User: The target is the bacterial thiamine pyrophosphate enzyme N-terminal TPP-binding domain-containing protein.

Target sequence: MRADTTLATSVGLYAELRRQGYDFFIGVPCSGLKPFLRDLEADAPHPFIPAPREDVALALAAGAAMGGRKPVVYLQSSGLGHLVNPITSLLQPYGMNVHLLISLRTEPFEHHQMGKVAVPLLELLRYDDYTLVRDPKCDA

Starting nanobody, numbered sequentially along the chain: QVQLQESGGGLVQAGGSLRLSCVASGRTFYGRRRVWFRQAPGKERKFVAAIRTLTTEYAESVKGRFTISRDNAKNTVHLQMNSLKPEDTAVYYCHSSNGTGGADYWGKGTQVTVSS

The predicted pose of the binder on its target:
Amino acid sequence: MRADTTLATSVGLYAELRRQGYDFFIGVPCSGLKPFLRDLEADAPHPFIPAPREDVALALAAGAAMGGRKPVVYLQSSGLGHLVNPITSLLQPYGMNVHLLISLRTEPFEHHQMGKVAVPLLELLRYDDYTLVRDPKCDA
Amino acid sequence: QVQLQESGGGLVQAGGSLRLSCVASGRTFYGRRRVWFRQAPGKERKFVAAIRTLTTEYAESVKGRFTISRDNAKNTVHLQMNSLKPEDTAVYYCHSSNGTGGADYWGKGTQVTVSS
């Protein structure tokens, strides 16, 4: 199957995810997701839960999914490496649905390699529950 | 068991419209990639359109004429086909990936016939 390399553009991302029923948001904050994060923080009925690392975020999201929530984990693409084990050893064996909102970062120069690898890595893992977000920079 | 069931096919004149639906049962496919393929007699199956949570993708031959959408509450994906042409005649198949890494899921297909 073809990997989807189409990048989402960012206005109204939070509102659209909420409209689709996503109701648990956790991740590692990144300046490339700033409009999304502002909208998330402004929605007082829903908790804003920043995580210290992407694997912690994914584990908590998996717990939320077991509790009946529809989770989104947000991260920049450089954090995808932390997710390999929990994707292959937790989400996939147990059929858990966790949506990954990924700020695709290819700048500055030191991020070029992970920016190139992110989609091939998701293809290799056979994980397709994600959205790539256009992000010219993430200055975390 | 996971099953995908297509509906909405039929016979239509060129320039007409049809709306296909694909209902999934047995599990929820939410943000995972849902795809329409089509296969004309004697030809290989070809990509038509795909949808994820926030993005869509179309084969060049259908851009501007077809729109993929979904209803997560009903675990259903739709394909709105407008300005149909005889070359759109095919069996249309719904496809979803298997979240456990196993074999993908395919529907049985629905026939679309566009008369000139």
């Amino acid at each position: 199957m073809r990997a989807d390399t189409t990048l989402a553009t960012s206005v109204g991302l939070y509102a659209e995810l909420r409209r689709q029923g996503y109701d648990f948001f956790i991740g590692v904050p990144c300046s490339g997701l700033k409009p999304f994060l502002r909208d998330l923080e402004a929605d007082a009925p829903h908790p804003f839960i920043p995580a210290p690392r992407e694997d912690v975020a994914l584990a908590l999201a998996a717990g939320a999914a077991m509790g009946g929530r529809k989770p989104v984990v947000y991260l920049q693409s450089s954090g995808l490496g932390h997710l390999v084990n929990p994707i292959t050893s937790l989400l996939q064996p147990y059929g858990m649905n966790v949506h990954l909102l990924i700020s695709l970062r290819t700048e500055p120069f030191e991020h070029h390699q992970m920016g190139k690898v992110a989609v091939p890595l998701l293809e290799l893992l056979r994980y397709d529950d994600y959205t790539l977000v256009r992000d010219p920079k993430c200055d975390a | 068991q996971v099953q995908l069931q297509e509906s909405g096919g039929g016979l239509v004149q060129a320039g007409g419209s049809l709306r296909l639906s694909c209902v999934a049962s047995g599990r929820t496919f939410y943000g995972r990639r849902r795809v329409w393929f089509r296969q004309a007699p004697g030809k290989e199956r070809k990509f038509v359109a795909a949808i994820r949570t926030l993005t869509t993708e179309y084969a060049e031959s259908v851009k501007g004429r077809f729109t993929i959408s979904r209803d997560n509450a009903k675990n259903t994906v739709h394909l709105q086909m407008n300005s149909l042409k005889p070359e759109d005649t095919a069996v249309y198949y719904c496809h979803s990936s298997n979240g456990t890494g196993g074999a993908d899921y395919w529907g049985k297909g629905t026939q679309v016939t566009v008369s000139s």

Advisor: All structures and binding outcomes here are computer predictions, not measurements.

User: The first round is R to F at position 52, in the binder's CDR2. R52 forms a salt bridge with target D4, hydrogen-bonds to Y130 and the D128 backbone, and rests against D4 and Y130. Stronger or weaker binder?

Advisor: Much weaker, as predicted, and no reliable pose emerges. Phenylalanine has neither the charge nor the side-chain donors for those bonds, which probably explains the loss.

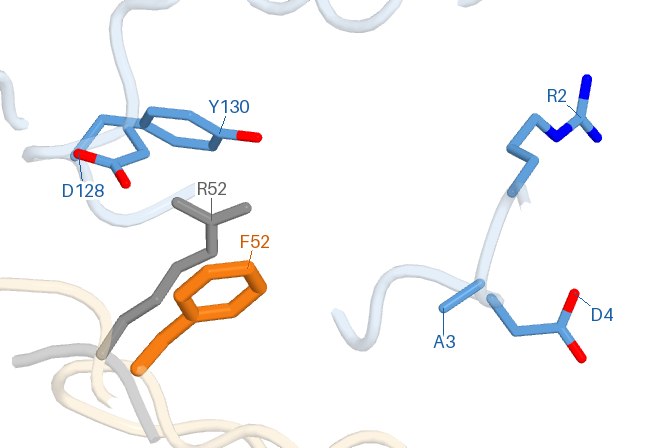
R to F at position 52 near target D4, D128 and Y130, with the old side chain gray, the new one orange and target residues blue. Here and below, any dashes link polar atoms that lie close in one sampled model; some don't hold up in repeat predictions, and the text doesn't count them.

User: Next is G to R at position 31, in CDR1. G31 only grazes target Y22, H99, D128, D129 and Y130. Affinity-enhancing, affinity-reducing or neutral?

Advisor: Strongly affinity-reducing in the prediction, with no dependable placement. A glycine near so many target residues may have no room for a side chain.

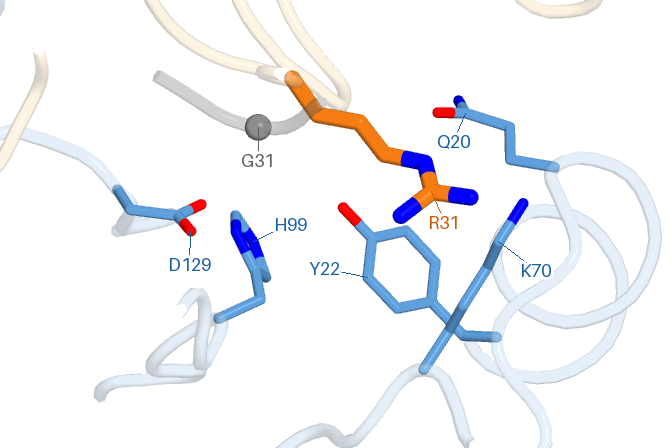
G to R at position 31, with target Y22, K70, H99 and D129.

User: CDR3's D104 makes a salt bridge with target R126. Does D to L at position 104 cost us anything?

Advisor: Yes, predicted binding is lost, and the pose becomes uncertain. Leucine cannot pair with arginine's charge, so the bridge likely matters.

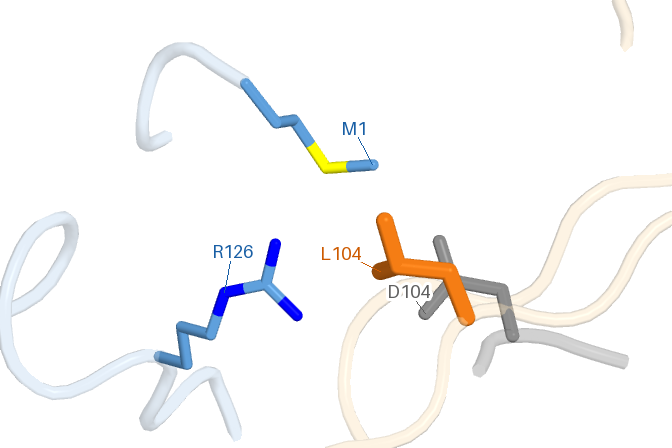
D to L at position 104, with target M1 and R126.

User: Back to binder R52 and its bonds to target D4, D128 and Y130. Give me a call on R to L at position 52: keep, cut or indifferent?

Advisor: Cut; modelled binding worsens sharply and no clear pose forms. Aromatic and aliphatic replacements both fail, suggesting that this site needs arginine's polar tip.

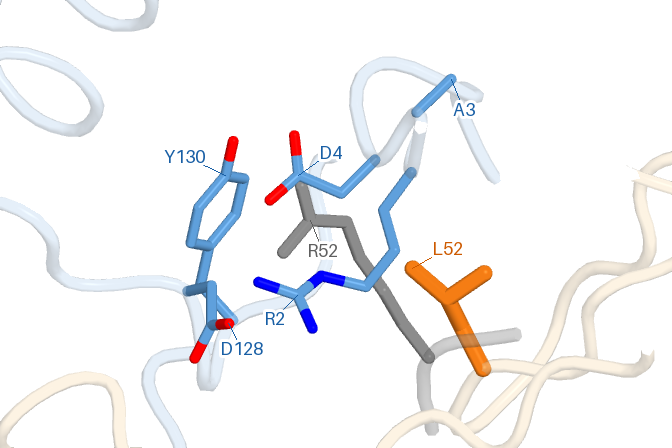
R to L at position 52, with target D4, D128 and Y130.

User: G101 in CDR3 just brushes target R126. Does G to V at position 101 reduce binding?

Advisor: No, predicted binding holds, and the baseline stays. Valine also just brushes R126. Binder G99 gains a backbone hydrogen bond to target Q92 while binder S97 loses its bond to D128, perhaps an even trade.

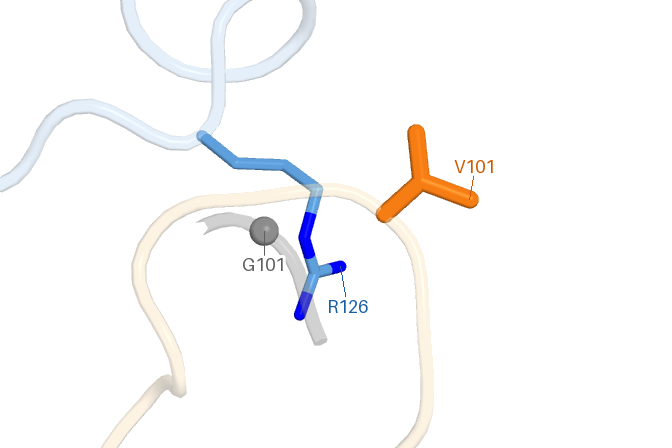
G to V at position 101, with target R126.

User: CDR1's R33 lies against target R2 and D128, bonding to the R2 backbone and, through its own backbone, to D128. Its charge is close to R2's. Would R to E at position 33 be stronger or weaker?

Advisor: Far weaker by prediction, with no trustworthy pose. Glutamate might complement R2, but it also brings negative charge toward D128 and gives up arginine's donors, which may matter more.

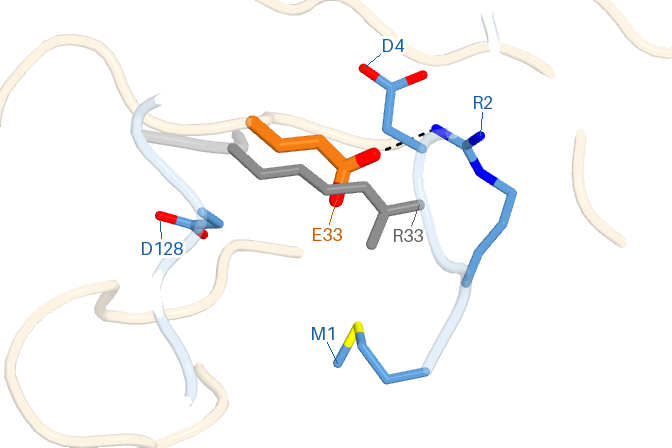
R to E at position 33, with target R2, D4 and D128.

User: How would you classify G to K at position 31, the glycine skimming target Y22, H99 and D129?

Advisor: Heavily affinity-reducing, the model says, and the pose is unresolved. Lysine is slimmer than arginine, but is probably still too large here.

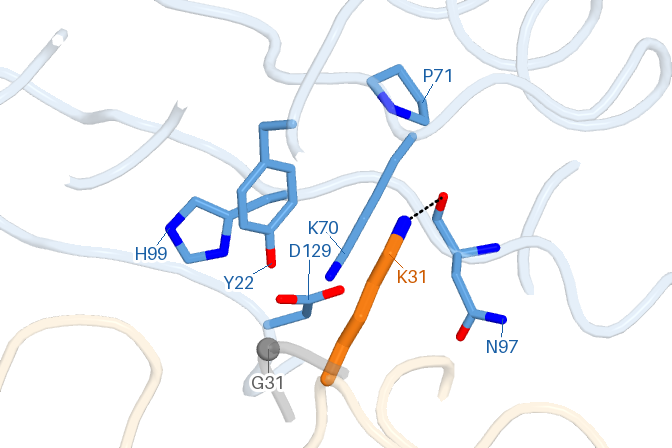
G to K at position 31, with target Y22, K70, H99 and D129.

User: This round combines R to Y at position 33 with three CDR3 edits: H to N at position 95, G to D at position 99 and D to Y at position 104. On the target, R33 holds R2 and D128, H95 leans on M1, G99 grazes Q92 and D104 pairs with R126. Is there a cost?

Advisor: Yes, a large predicted loss, without a credible pose. Positions 33 and 104 have each proved sensitive alone, but the blame cannot be divided among these edits.

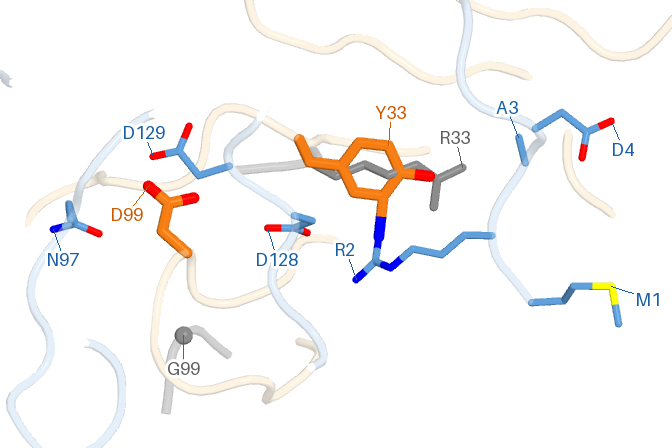
R to Y at position 33 and G to D at position 99, with target R2, N97, D128 and D129.

User: What is your call on G to F at position 31, where glycine lightly touches target Y22, H99 and D129?

Advisor: Cut; computed binding drops steeply and no pose is convincing. An uncharged ring fails like the positive side chains, which points to size more than charge.

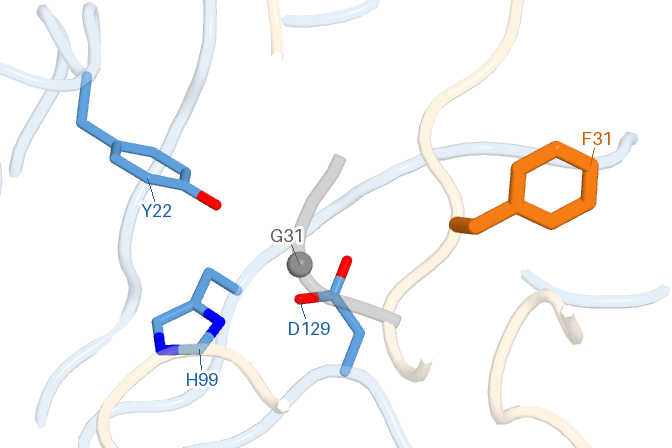
G to F at position 31, laid onto the baseline's pose, with target Y22, H99 and D129.

User: Does R to Q at position 33, the arginine against target R2 and D128, reduce binding?

Advisor: Yes, predicted binding falls greatly, with no settled pose. Glutamine is neutral, so repulsion alone seems not to explain the glutamate result. Arginine's reach or positive charge may be needed.

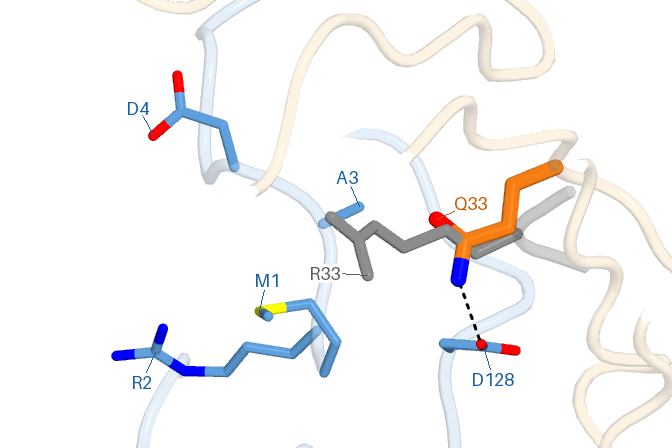
R to Q at position 33, with target R2, D4 and D128.

User: And H in that same spot beside target R2 and D128: is R to H at position 33 stronger or weaker?

Advisor: Weaker in the prediction, though less drastically than glutamate or glutamine. Histidine also lacks arginine's reach, and with the pose uncertain, the milder loss is unexplained.

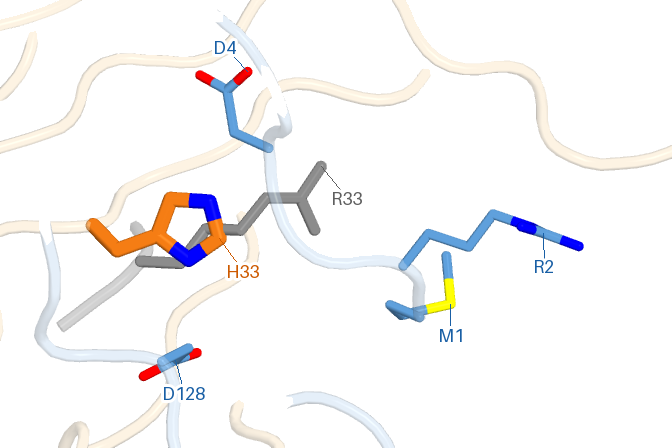
R to H at position 33, with target R2, D4 and D128.

User: Now R to W at position 32, R to W at position 33, L to V at position 54 and T to S at position 100. On the target, CDR1's R32 touches D129, R33 holds R2 and D128, CDR2's L54 nestles against E16, L17 and T131, and CDR3's T100 skims Q92 and G95. How does this classify?

Advisor: Affinity-reducing, as modelled, with no firm placement. Losing R33 is a plausible cause given the earlier rounds, but this combination isolates nothing.

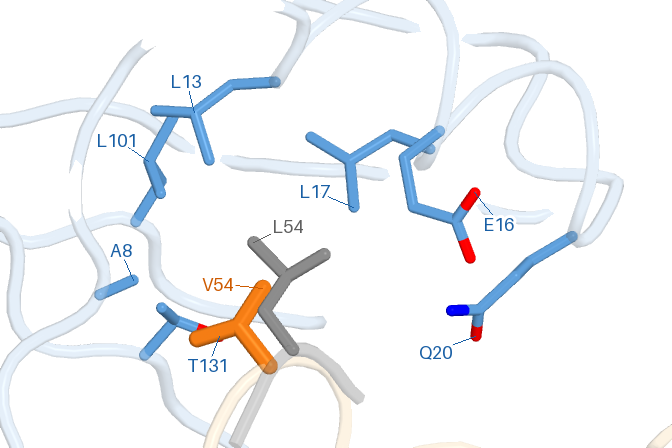
L to V at position 54, laid onto the baseline's pose, with target L13, E16, L17 and T131.

User: CDR3's S97 hydrogen-bonds to target D128. Does S to R at position 97 cost any binding?

Advisor: No, it gains predicted binding and becomes the baseline. R97 forms salt bridges with target E123 and D128 and lies against D128. Reaching both acids apparently outweighs sitting near the positive R126.

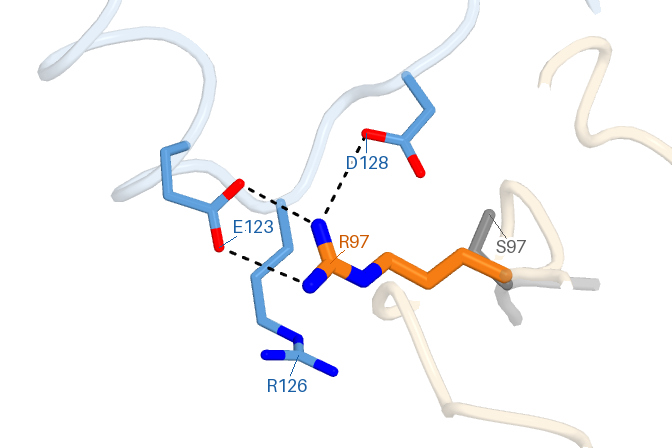
S to R at position 97, with target E123, R126 and D128.

User: Next come R to N at position 32, T to V at position 53, L to V at position 54 and T to S at position 100. In this baseline, R32 hydrogen-bonds to target Q20 and Y22, touches D129 and sits near the like-charged K70. CDR2's T53 rests on target Y22 and H99, its backbone bonded to Q20. L54 meets target E16, L17 and T131, and T100 skims Q92 and G95. Keep, cut or indifferent?

Advisor: Keep; predicted binding improves, and all four edits join the baseline. N32 only grazes target N97, D128 and D129. V53 retains threonine's contacts, V54 meets target L13 and T131, and S100 stays peripheral. Binder F37 leaves target M1, and R52 loses D4, salt bridge included. Relieving repulsion with K70 or fitting the hydrophobic contacts better could help, but no edit can be credited alone.

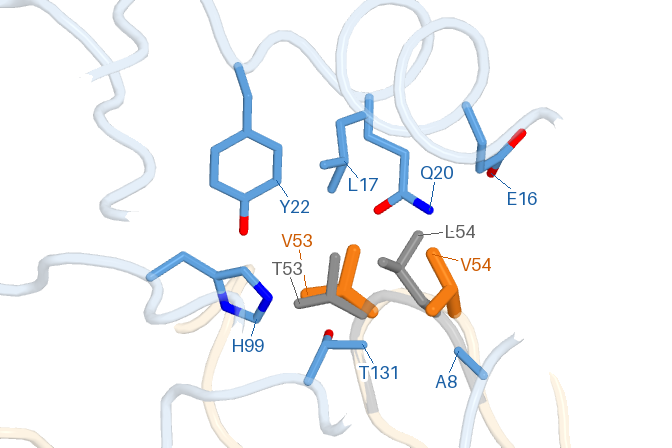
L to V at position 54 and T to V at position 53, with target L17, Q20, Y22, H99 and T131.

User: The backbone of CDR3's G102 hydrogen-bonds to target R126. Does G to L at position 102 reduce binding?

Advisor: No, computed binding holds, so the baseline is unchanged. Leucine loses that bond and only brushes R126. Binder Y30 gains a hydrogen bond and packing with target Q20, and binder N32 settles against D128, possibly compensating.

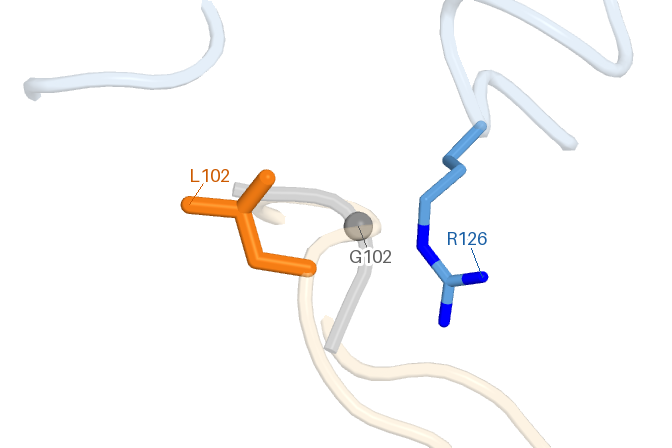
G to L at position 102, with target R126.

User: CDR1's R34 has no consistent contact with the target. Would R to V at position 34 be stronger or weaker?

Advisor: Stronger, by prediction, and this is the new baseline. Valine makes no consistent contact either. However, binder R27 and Y30 now hydrogen-bond to target N97, and Y30 moves from target K70 to lie against N97. The effect looks indirect, perhaps through the shape of CDR1.

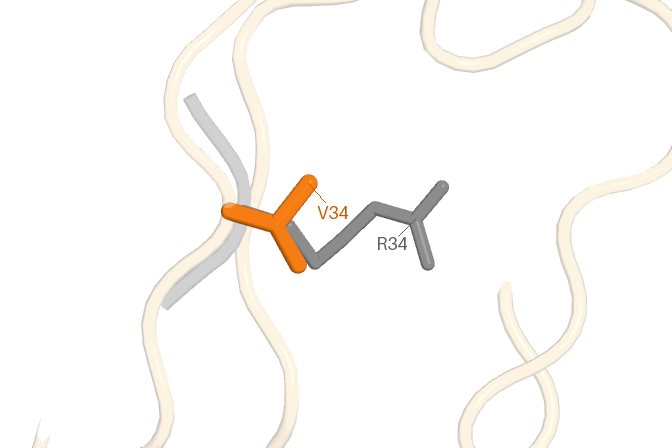
R to V at position 34, with no target residue close enough to draw.

User: Classify G to A at position 31, where glycine still grazes target Y22, H99, D128, D129 and Y130.

Advisor: Strongly affinity-reducing in the model. Alanine brushes only Y22 and D129. Binder R27 and Y30 lose their bonds to target N97, R27 also loses the G95 backbone, and Y30 returns to K70. New backbone bonds from binder G99 to target D128 and D129 do not compensate. Even a methyl group seems too much, or the loop may need a backbone shape that favors glycine.

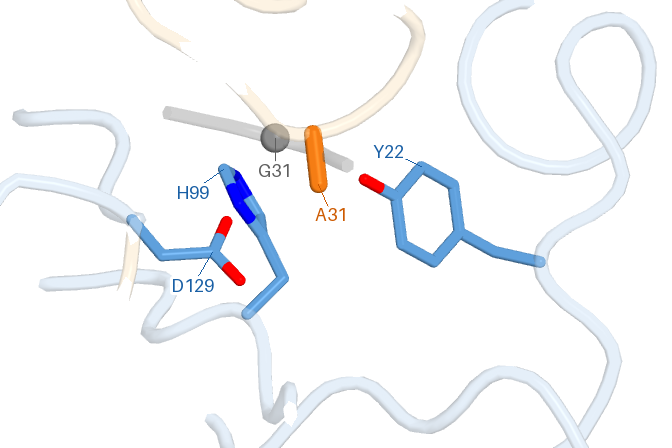
G to A at position 31, with target Y22, H99 and D129.

User: Take R to T at position 27, Y to L at position 30, S to W at position 100 and D to N at position 104. In CDR1, R27 bonds to target N97 and the G95 backbone, while Y30 bonds to and rests on N97. S100 skims target Q92 and G95, and D104 pairs with R126. Do these cost anything?

Advisor: Yes, much predicted binding is lost. T27 has no consistent contact, L30 shifts to target Q20, Y22 and K70, W100 lies on Y94 and G95, and N104 only grazes R126. Binder N32 also loses target D129, although binder G31 gains a backbone bond to Y22 and binder R97 meets R126. The added packing probably cannot replace the lost polar bonds, but individual effects remain unknown.

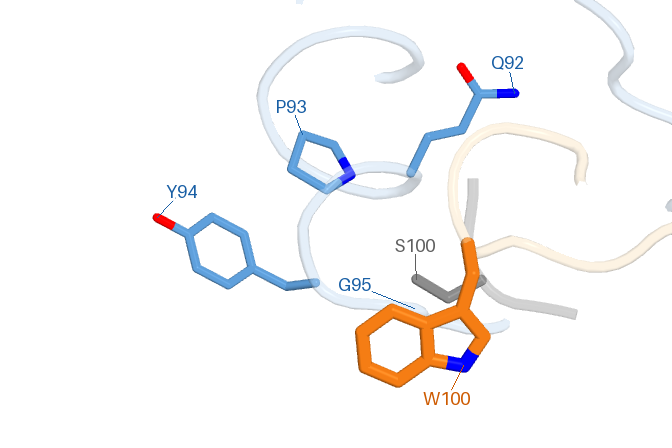
S to W at position 100, with target Q92, P93, Y94 and G95.

User: Which design is best overall, and what does this target want?

Advisor: The best carries S to R at position 97, R to N at position 32, T to V at position 53, L to V at position 54, T to S at position 100 and R to V at position 34. It is predicted to bind far better than the start, with a confidently modelled interface.

Final sequence: QVQLQESGGGLVQAGGSLRLSCVASGRTFYGNRVVWFRQAPGKERKFVAAIRVVTTEYAESVKGRFTISRDNAKNTVHLQMNSLKPEDTAVYYCHSRNGSGGADYWGKGTQVTVSS

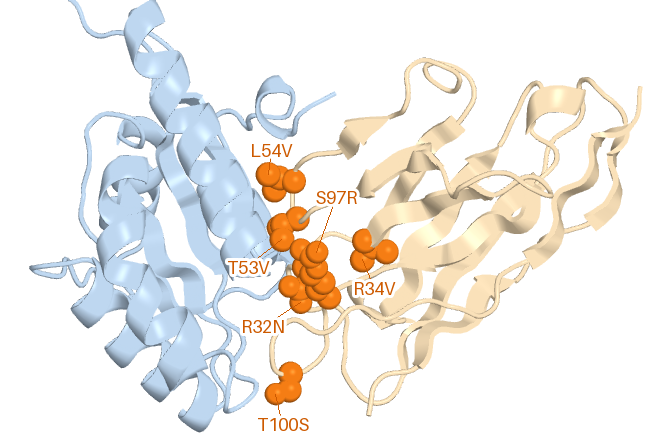
The whole final complex, with the target pale blue, the binder pale orange and side chains that differ from the start as orange spheres.

The predictions favor arginines around target D128. Binder R33 lies against it, R52 bonds to its backbone and to Y130, and R97 rests on it while pairing with E123. They also favor an acid at binder position 104, opposite target R126.

In CDR1, the favored design has hydrogen-bonding side chains at 27 and 30 for target N97, asparagine at 32 for D129, glycine at 31 and valine at 34 away from the target. In CDR2, compact V53 sits on target Y22 and H99, V54 on L13, and T55 on T6 and A8, while framework N72 bonds to Q20. Support for these three CDR2 residues and for 27, 30, 32 and 72 comes from contacts or combined edits only.

The predictions argue against any side chain at binder position 31, replacing R33, hydrophobic residues at 52 and removing the charge at 104. Hydrophobic bulk at 101 or 102 is tolerated but brings no predicted gain.